The target was a DUF488 domain-containing protein from a candidate division Zixibacteria bacterium.

Target sequence: MGTIYTAGYGSISIDLFFSLLKRQKIKILIDIRSRPYSKSRPEYRKQALEKFAGKEGIEYRFLGDKLGGRPNDGAYYHSDGSVKYQLLRKSPAYKEGIAELVALAETSDLCIMCAESLPQRCHRGFLVSETLYRMGIETRHILHEGRLIEHGKLRHEFKAGQIDLL

Starting nanobody, numbered sequentially along the chain: EVQLVESGGGLVQAGGSLRLSCVASGISSSRSIMAWYRQPPGNERDWVATIARGRIGYADSVKGRFTVSRDNAKNTLYLQMNSLEPEDTATYYCWDFPGDIWGQGTLVTVSS

Predicted complex (target, then binder):
């Protein structure tokens, strides 16, 4: 049974990012960015990232279409442009993405990823990991200094109301 | 339509045992994750145990005392509760995901 890790690349190099993943013997990298694109960081664009992961012996999977934090459907947005996370977590796509993630983790250690370095500032933390945590499935956040922190221990650092959105 | 029906609750003395059942009926896309939750009187619903494919997890308060299991042929989720304590008194709910469906609950009362 595999461990579910999370990581955000922030400002670190792709080489350092992958060294953190390999230290944990991660086999599958799950990209949950709604838009797997970066003008300033072309090495983290979907195609480039997938190629790099393959060279490192890590399978790349894109699930941003199901687990992304900025859905295409306008029904998931407040008038000010912020996301209705309570509604998003109830969507069929989101629930299928969670089920697929758990299925992939049955036999492999995997890491879900986004761009934001801090899990408490990314939907990987306050949405995806929180969903898993509330159903009794722990996740471990990989920090850039190489330290691991369990989601259950990090939850007190989330902004007021973020977790209640679930 | 999918429906979850819990059974097996009742009154039991502290130190006793009960086995809860949750029968799933109807067509369900949602067999990958099933869980037990409980709601103590006047409190919020708390996670108890999950079975998700090969993964089994327990809340710290029930580890070593409760066992979750699943019979796929009967579409039934079980919770074996041993060494029951008054603090285990709650309505116990079965939950199915990704269907996000709850049963109506079964009451467990543990008397000292």
């Amino acid at each position: 049974m595999g461990t579910i890790y999370t990581a955000g690349y922030g400002s670190i190099s792709i080489d350092l990012f992958f060294s953190l993943l390999k230290r944990q013997k991660i086999k599958i990298l799950i990209d949950i960015r709604s838009r797997p694109y970066s003008k300033s960081r072309p090495e983290y664009r979907k195609q480039a990232l997938e190629k790099f992961a393959g060279k490192e012996g890590i399978e790349y999977r894109f699930l941003g279409d199901k687990l992304g934090g900025r859905p295409n459907d306008g029904a998931y947005y407040h008038s000010d442009g912020s996301v209705k996370y309570q509604l998003l977590r109830k969507s069929p796509a989101y629930k299928e993405g969670i089920a697929e993630l758990v299925a992939l983790a049955e036999t492999s250690d995997l890491c879900i990823m986004c761009a934001e370095s801090l899990p408490q500032r990314c939907h990987r933390g306050f949405l995806v990991s929180e969903t898993l945590y509330r159903m009794g499935i722990e996740t471990r956040h990989i920090l850039h200094e190489g330290r691991l922190i369990e989601h259950g221990k990090l939850r007190h650092e989330f902004k007021a109301g973020q977790i209640d959105l679930l | 339509e999918v429906q979850l029906v819990e059974s097996g609750g009742g009154l039991v003395q502290a130190g006793g045992s009960l086995r809860l059942s949750c029968v799933a009926s109807g067509i369900s896309s949602s067999r990958s994750i099933m869980a037990w939750y409980r709601q103590p009187p006047g409190n919020e619903r708390d996670w108890v145990a999950t079975i998700a494919r090969g993964r089994i997890g327990y809340a710290d308060s029930v580890k070593g005392r409760f066992t979750v299991s699943r019979d796929n042929a009967k579409n039934t989720l079980y919770l074996q509760m041993n060494s029951l304590e008054p603090e285990d008194t709650a309505t116990y709910y079965c939950w199915d995901f990704p269907g996000d469906i709850w049963g109506q609950g079964t009451l467990v009362t543990v008397s000292s």

All structures and effects on binding were computed, not measured, with each outcome reflecting a prediction of the interface.

## Design 1: p.Thr50Ala

In the starting nanobody, the first reference, Thr50 of CDR2 hydrogen-bonded to the backbone of target Met135. With alanine there, the modelled interaction became far weaker. No reliable pose emerged, possibly because the lost hydroxyl had anchored the binder.

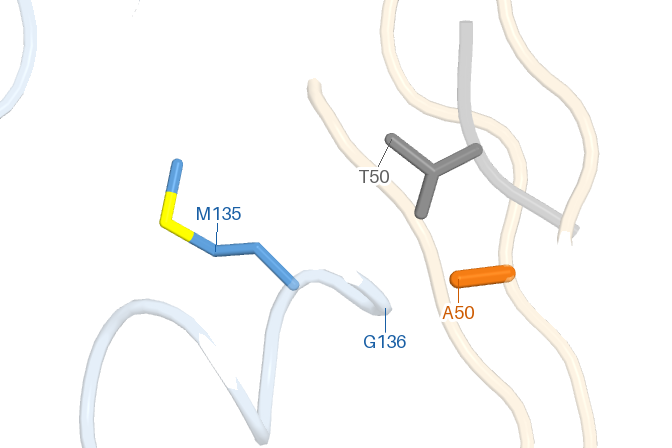
p.Thr50Ala near target Met135 and Gly136, with the old side chain gray, the new one orange and target residues blue. These views use one predicted model apiece and draw its polar contacts as dashes; a bond that most other predictions lack is treated as absent in the text.

## Design 2: p.Thr50Ile

Isoleucine replaced the same threonine, the hydrogen-bonding partner of target Met135. This design came out far behind in the prediction and could not be placed with confidence. Isoleucine shares threonine's branching but, like alanine, lacks its hydroxyl, which again suggested that the hydrogen bond mattered.

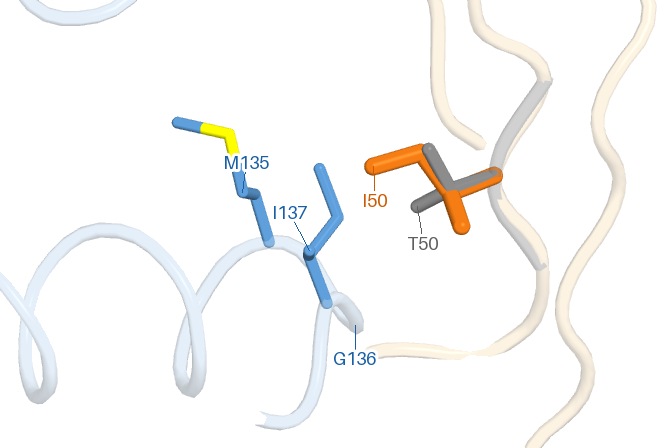
p.Thr50Ile overlaid on the reference pose, beside target Met135, Gly136 and Ile137.

## Design 3: p.Arg55Tyr and p.Phe97Ser

Arg55 of CDR2, changed to tyrosine, had lain against target Met1 and Ile137 and hydrogen-bonded to the Gly2 backbone. Phe97 of CDR3, changed to serine, had contacted target Lys95, Ile98 and Met135. The modelled interaction weakened greatly, leaving no dependable pose. Losing either arginine's polar reach or phenylalanine's nonpolar surface could have been responsible.

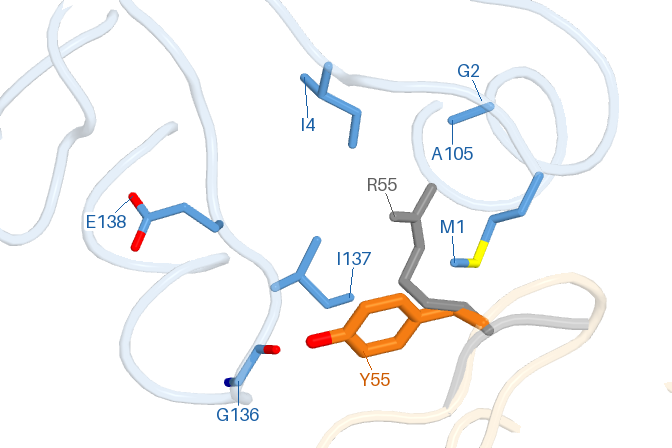
p.Arg55Tyr overlaid on the reference pose, near target Met1, Gly2 and Ile137.

## Design 4: p.Ala52Gly

Ala52 of CDR2, which only grazed target Val102, became glycine. The prediction put this design far behind, with its placement uncertain. So slight a contact did not explain the loss, although glycine may have made the loop too flexible.

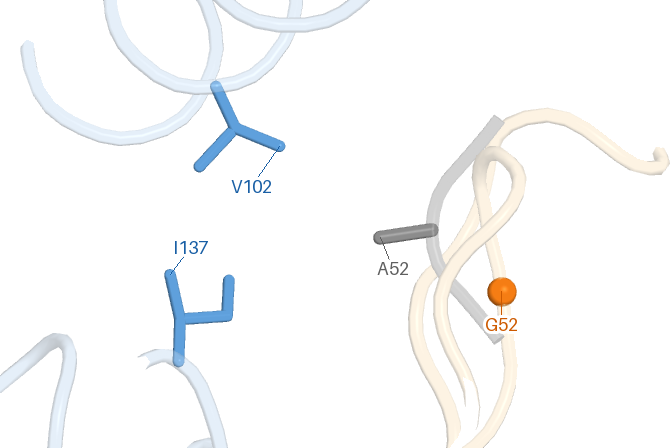
p.Ala52Gly beside target Val102 and Ile137.

## Design 5: p.Ala52Leu and p.Arg53Ile

Leucine replaced binder Ala52, at the edge of target Val102, and isoleucine replaced binder Arg53, which had rested against target Ala103 and Glu106 and formed a salt bridge with the latter. The modelled interaction was much weaker, and no convincing arrangement appeared. Crowding by leucine and loss of the charge pair were both plausible causes.

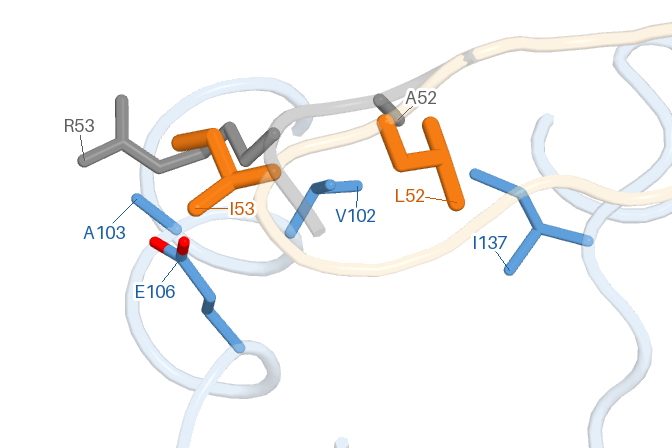
p.Ala52Leu and p.Arg53Ile superimposed on the reference pose, with target Val102, Ala103 and Glu106.

## Design 6: p.Ser32Pro and p.Asp100Ser

Ser32 of CDR1, which had no consistent target contact, became proline. Asp100 of CDR3, which formed a salt bridge with target Lys90 and touched Lys95, became serine. The pair fell far behind in the prediction and gave no trustworthy pose. A distorted CDR1, the missing charge or both could have been the cause.

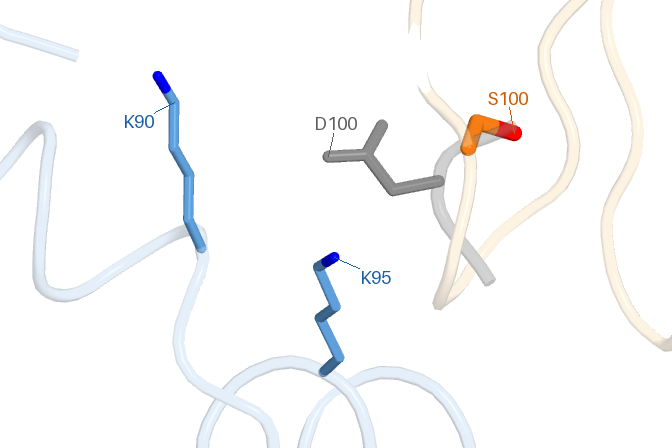
p.Asp100Ser beside target Lys90 and Lys95.

## Design 7: p.Asp100Ser

Binder Asp100, the partner of target Lys90 and Lys95, was next changed to serine alone. The modelled interaction again became far weaker, with the pose unresolved. This mutation was thus sufficient for a large loss, probably because it removed a negative charge beside the lysines.

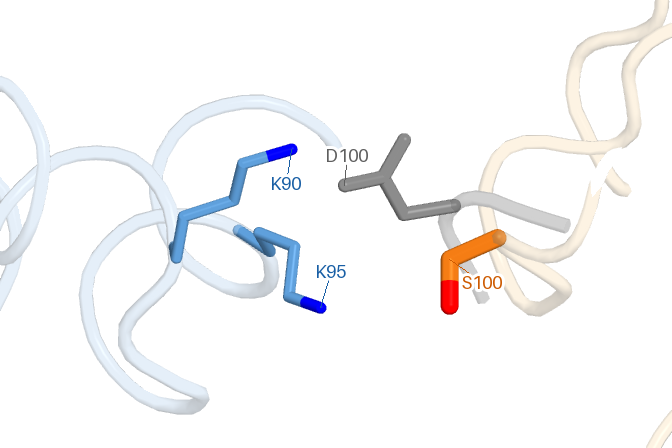
p.Asp100Ser overlaid on the reference pose, with target Lys90 and Lys95.

## Design 8: p.Ile33Ala and p.Phe97Ser

Alanine replaced Ile33 of CDR1, which had touched target Val102 and Met135, and serine replaced binder Phe97, which had met target Lys95, Ile98 and Met135. In the prediction the design came out far behind, without a credible pose. Both mutations removed nonpolar bulk around target Met135, a likely cause, though their shares could not be separated.

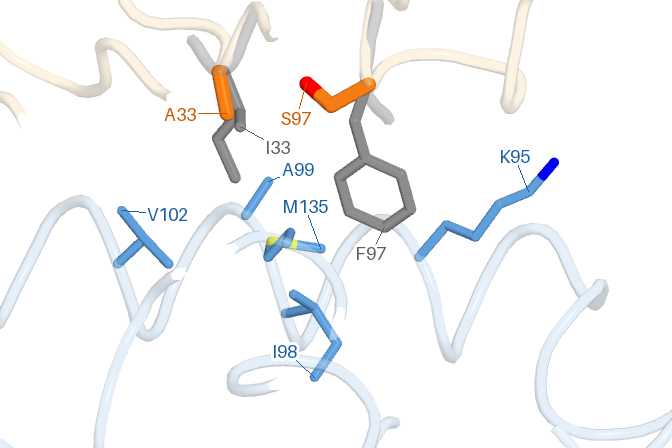
p.Ile33Ala and p.Phe97Ser superimposed on the reference pose, near target Lys95, Ile98, Val102 and Met135.

## Design 9: p.Ala52Met

Methionine took the place of binder Ala52 and its faint contact with target Val102. A much weaker modelled interaction resulted, with no settled placement. Together with the glycine and leucine designs, this suggested a position that needed alanine's backbone restraint but had little spare room.

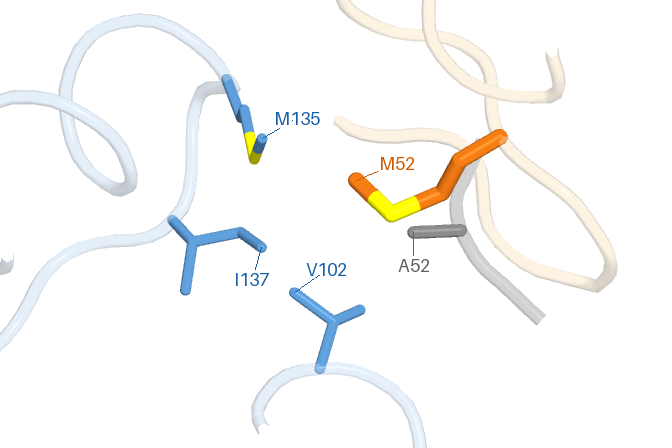
p.Ala52Met among target Val102, Met135 and Ile137.

## Design 10: p.Pro98Leu

Pro98 of CDR3, which lay against target Lys95 and Ala99, became leucine. The modelled interaction grew stronger, and this design replaced the starting nanobody as the reference.

Leu98 contacted target Lys95 and Glu96, and its backbone hydrogen-bonded to Lys95. Opening proline's ring frees a backbone NH and relaxes the loop, which may have improved the fit against the target helix. Elsewhere, binder Thr50 gained packing against target Met135 while binder Ile33 lost it, and framework Tyr37 lost its hydrogen bond to the backbone of target Arg134.

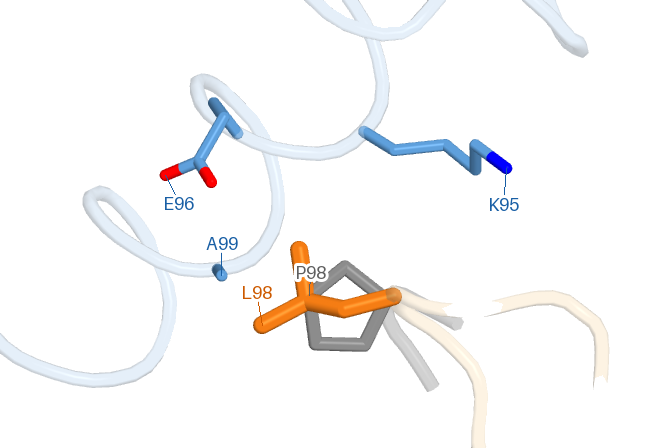
p.Pro98Leu beside target Lys95, Glu96 and Ala99.

## Design 11: p.Phe97Met and p.Leu98Gln

Binder Phe97, against target Lys95, Ile98 and Met135, became methionine, while binder Leu98, against target Lys95 and Glu96, became glutamine. This combination landed far behind the reference in the prediction. Met97 kept target Lys95 and Ile98 but lost Met135, and Gln98 touched only target Ala99, without the backbone hydrogen bond. Either mutation may have loosened CDR3's hold on the helix.

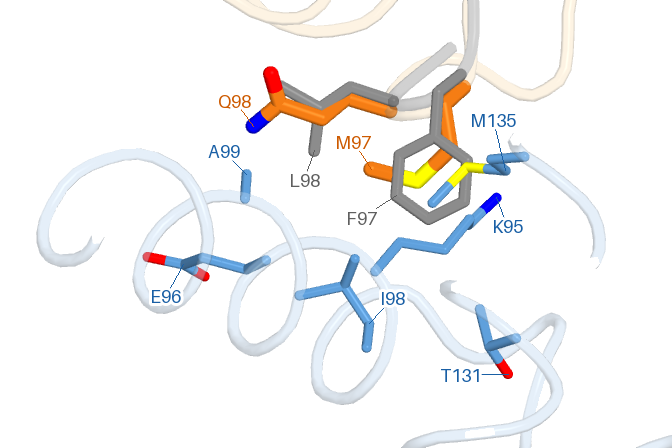
p.Phe97Met and p.Leu98Gln with target Lys95, Glu96, Ile98, Ala99 and Met135.

## Design 12: p.Gly54Val

Valine replaced Gly54 of CDR2, whose backbone hydrogen-bonded to target Glu106. The modelled interaction became far weaker. Val54 kept that bond and added packing against Glu106, while binder Arg53 gained a backbone hydrogen bond to Glu106 and lost contact with target Ala103. These contacts did not readily explain the loss; a β-branched residue may have strained the turn.

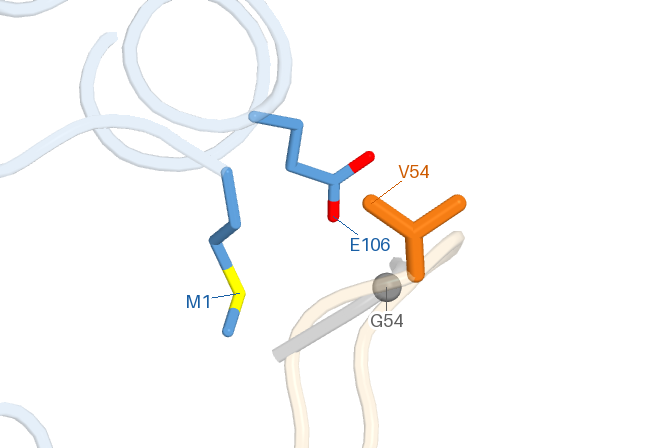
p.Gly54Val near target Met1 and Glu106.

## Design 13: p.Phe97Tyr

Binder Phe97, still seated against target Lys95, Ile98 and Met135, became tyrosine. The design came out ahead in the prediction and became the reference, retaining p.Pro98Leu. Tyr97 touched the same residues, so the contacts left the gain unexplained. Its ring preserved the packing, and its hydroxyl perhaps suited the polar rim of the patch.

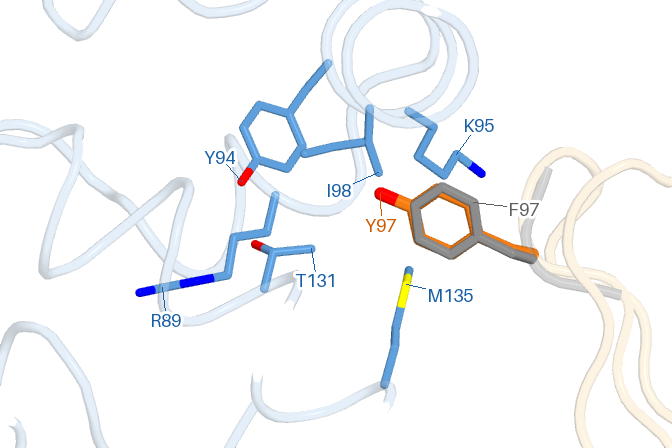
p.Phe97Tyr among target Arg89, Tyr94, Lys95, Ile98, Thr131 and Met135.

## Design 14: p.Arg53Phe and p.Gly54Ser

Phenylalanine replaced binder Arg53, which contacted target Ala103 and paired with Glu106. Serine replaced binder Gly54, which in this reference only brushed target Met1 and Glu106. The modelled interaction strengthened, and both mutations were carried into the new reference.

Phe53 spread across target Ala99, Val102, Ala103 and Glu106. Ser54 hydrogen-bonded to Glu106 through both backbone and side chain, and binder Arg55 took over the salt bridge. The loop apparently covered more nonpolar helix surface while still satisfying the glutamate, although neither mutation could be credited alone.

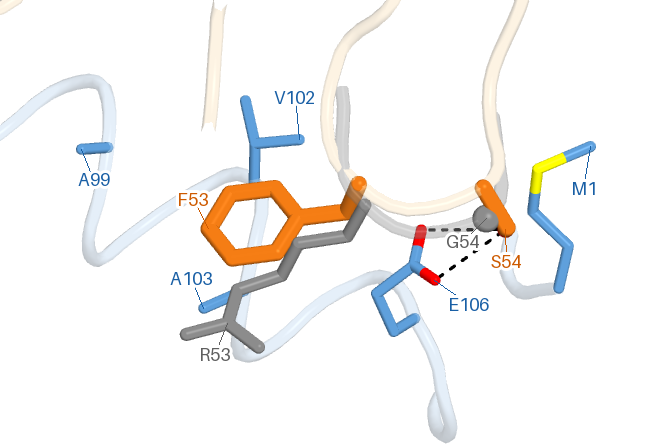
p.Arg53Phe and p.Gly54Ser with target Ala99, Val102, Ala103 and Glu106.

## Design 15: p.Ser32Asn

Binder Ser32, now in marginal contact with target Ala99, became asparagine. The modelled interaction was essentially unchanged, and the reference stood. Asn32 made no lasting contact, consistent with a peripheral position.

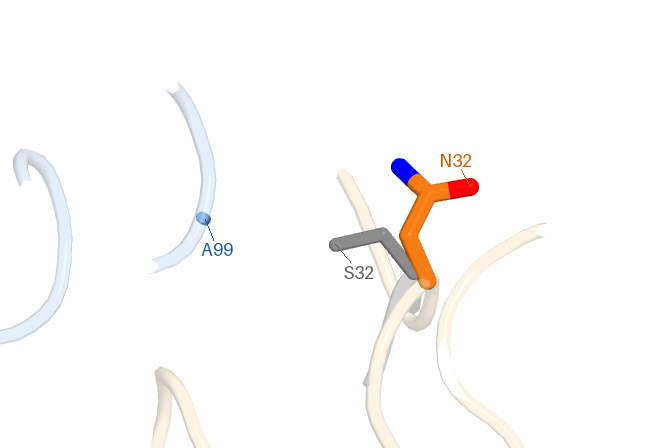
p.Ser32Asn near target Ala99.

## Design 16: p.Ser54Arg and p.Gly99Glu

Arginine replaced binder Ser54, which hydrogen-bonded to target Glu106, and glutamate replaced Gly99 of CDR3, which scarcely reached target Lys95. The design came out about level in the prediction and was not kept. Arg54 retained only the backbone bond, and binder Glu99 still just skimmed Lys95. Unless the mutations offset each other, position 54 needed neither a hydroxyl nor a small side chain.

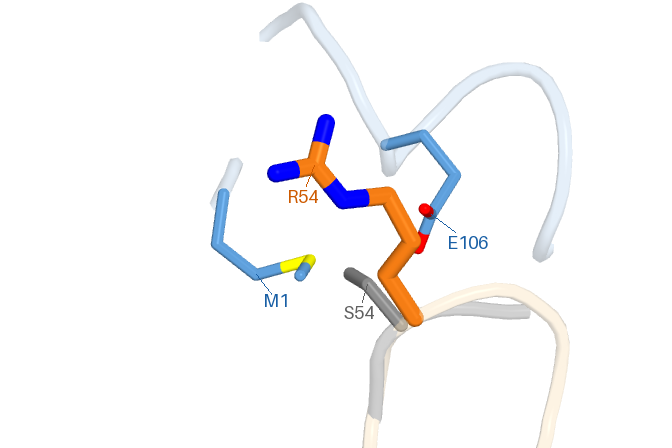
p.Ser54Arg beside target Met1 and Glu106.

## Design 17: p.Phe53Gly and p.Leu98Met

Binder Phe53, covering target Ala99, Val102, Ala103 and Glu106, became glycine. Binder Leu98, touching target Lys95, Glu96 and now Ala99, became methionine. The modelled interaction got weaker, so the reference was retained. Gly53 hardly reached Glu106, and binder Arg55 lost its salt bridge. Met98 kept the backbone hydrogen bond and all of leucine's packing except that with Ala99. Reduced coverage of the helix was a likely cause, to which both mutations could have contributed.

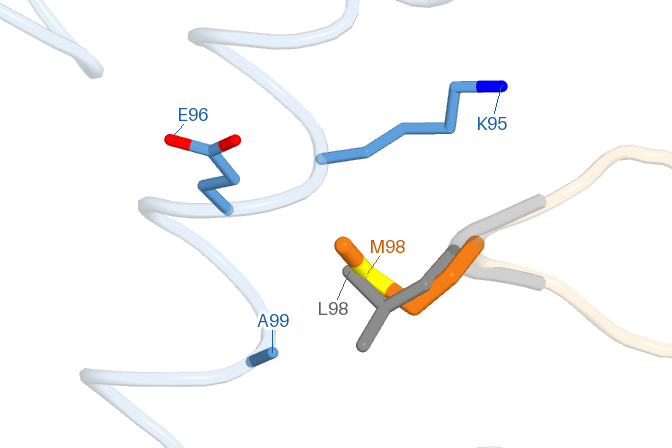
p.Leu98Met with target Lys95, Glu96 and Ala99.

## The final design and the target's preferences

Design 14 was the best overall, far ahead of the starting nanobody in the prediction and with a confidently modelled interface. It carried p.Arg53Phe, p.Gly54Ser, p.Phe97Tyr and p.Pro98Leu.

Final sequence: EVQLVESGGGLVQAGGSLRLSCVASGISSSRSIMAWYRQPPGNERDWVATIAFSRIGYADSVKGRFTVSRDNAKNTLYLQMNSLEPEDTATYYCWDYLGDIWGQGTLVTVSS

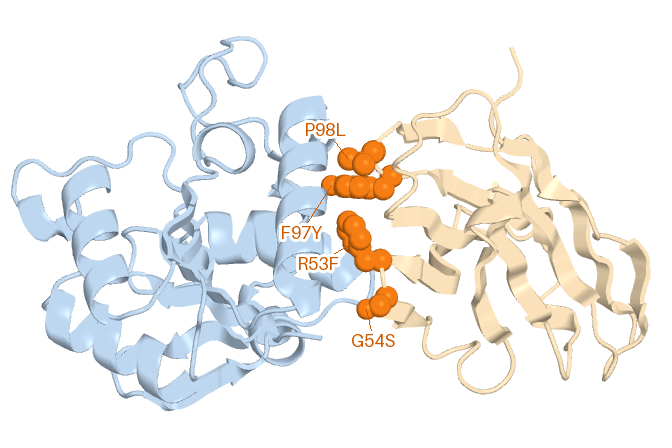
The final complex, with the target pale blue, the binder pale orange and the mutated side chains as orange spheres.

The predictions favored nonpolar coverage of the target helix from Lys95 to Glu106: an aromatic ring at binder position 97, preferably tyrosine, leucine with its backbone hydrogen bond at 98, and phenylalanine at 53 accompanied by serine at 54. Binder Ile33, Trp47, Thr50 and Tyr97 surrounded target Met135. The favored polar anchors were binder Thr50, bonded to the Met135 backbone, and binder Arg55, bonded to the backbones of target Gly2 and Ala105 and paired with Glu106.

The predictions disfavored removing the hydroxyl at binder position 50, shrinking or enlarging Ala52, placing valine at 54, and combinations that stripped the ring from 53 or 97. They also favored keeping the acidic binder Asp100, although it was tested only in the starting nanobody and was not among the final contacts.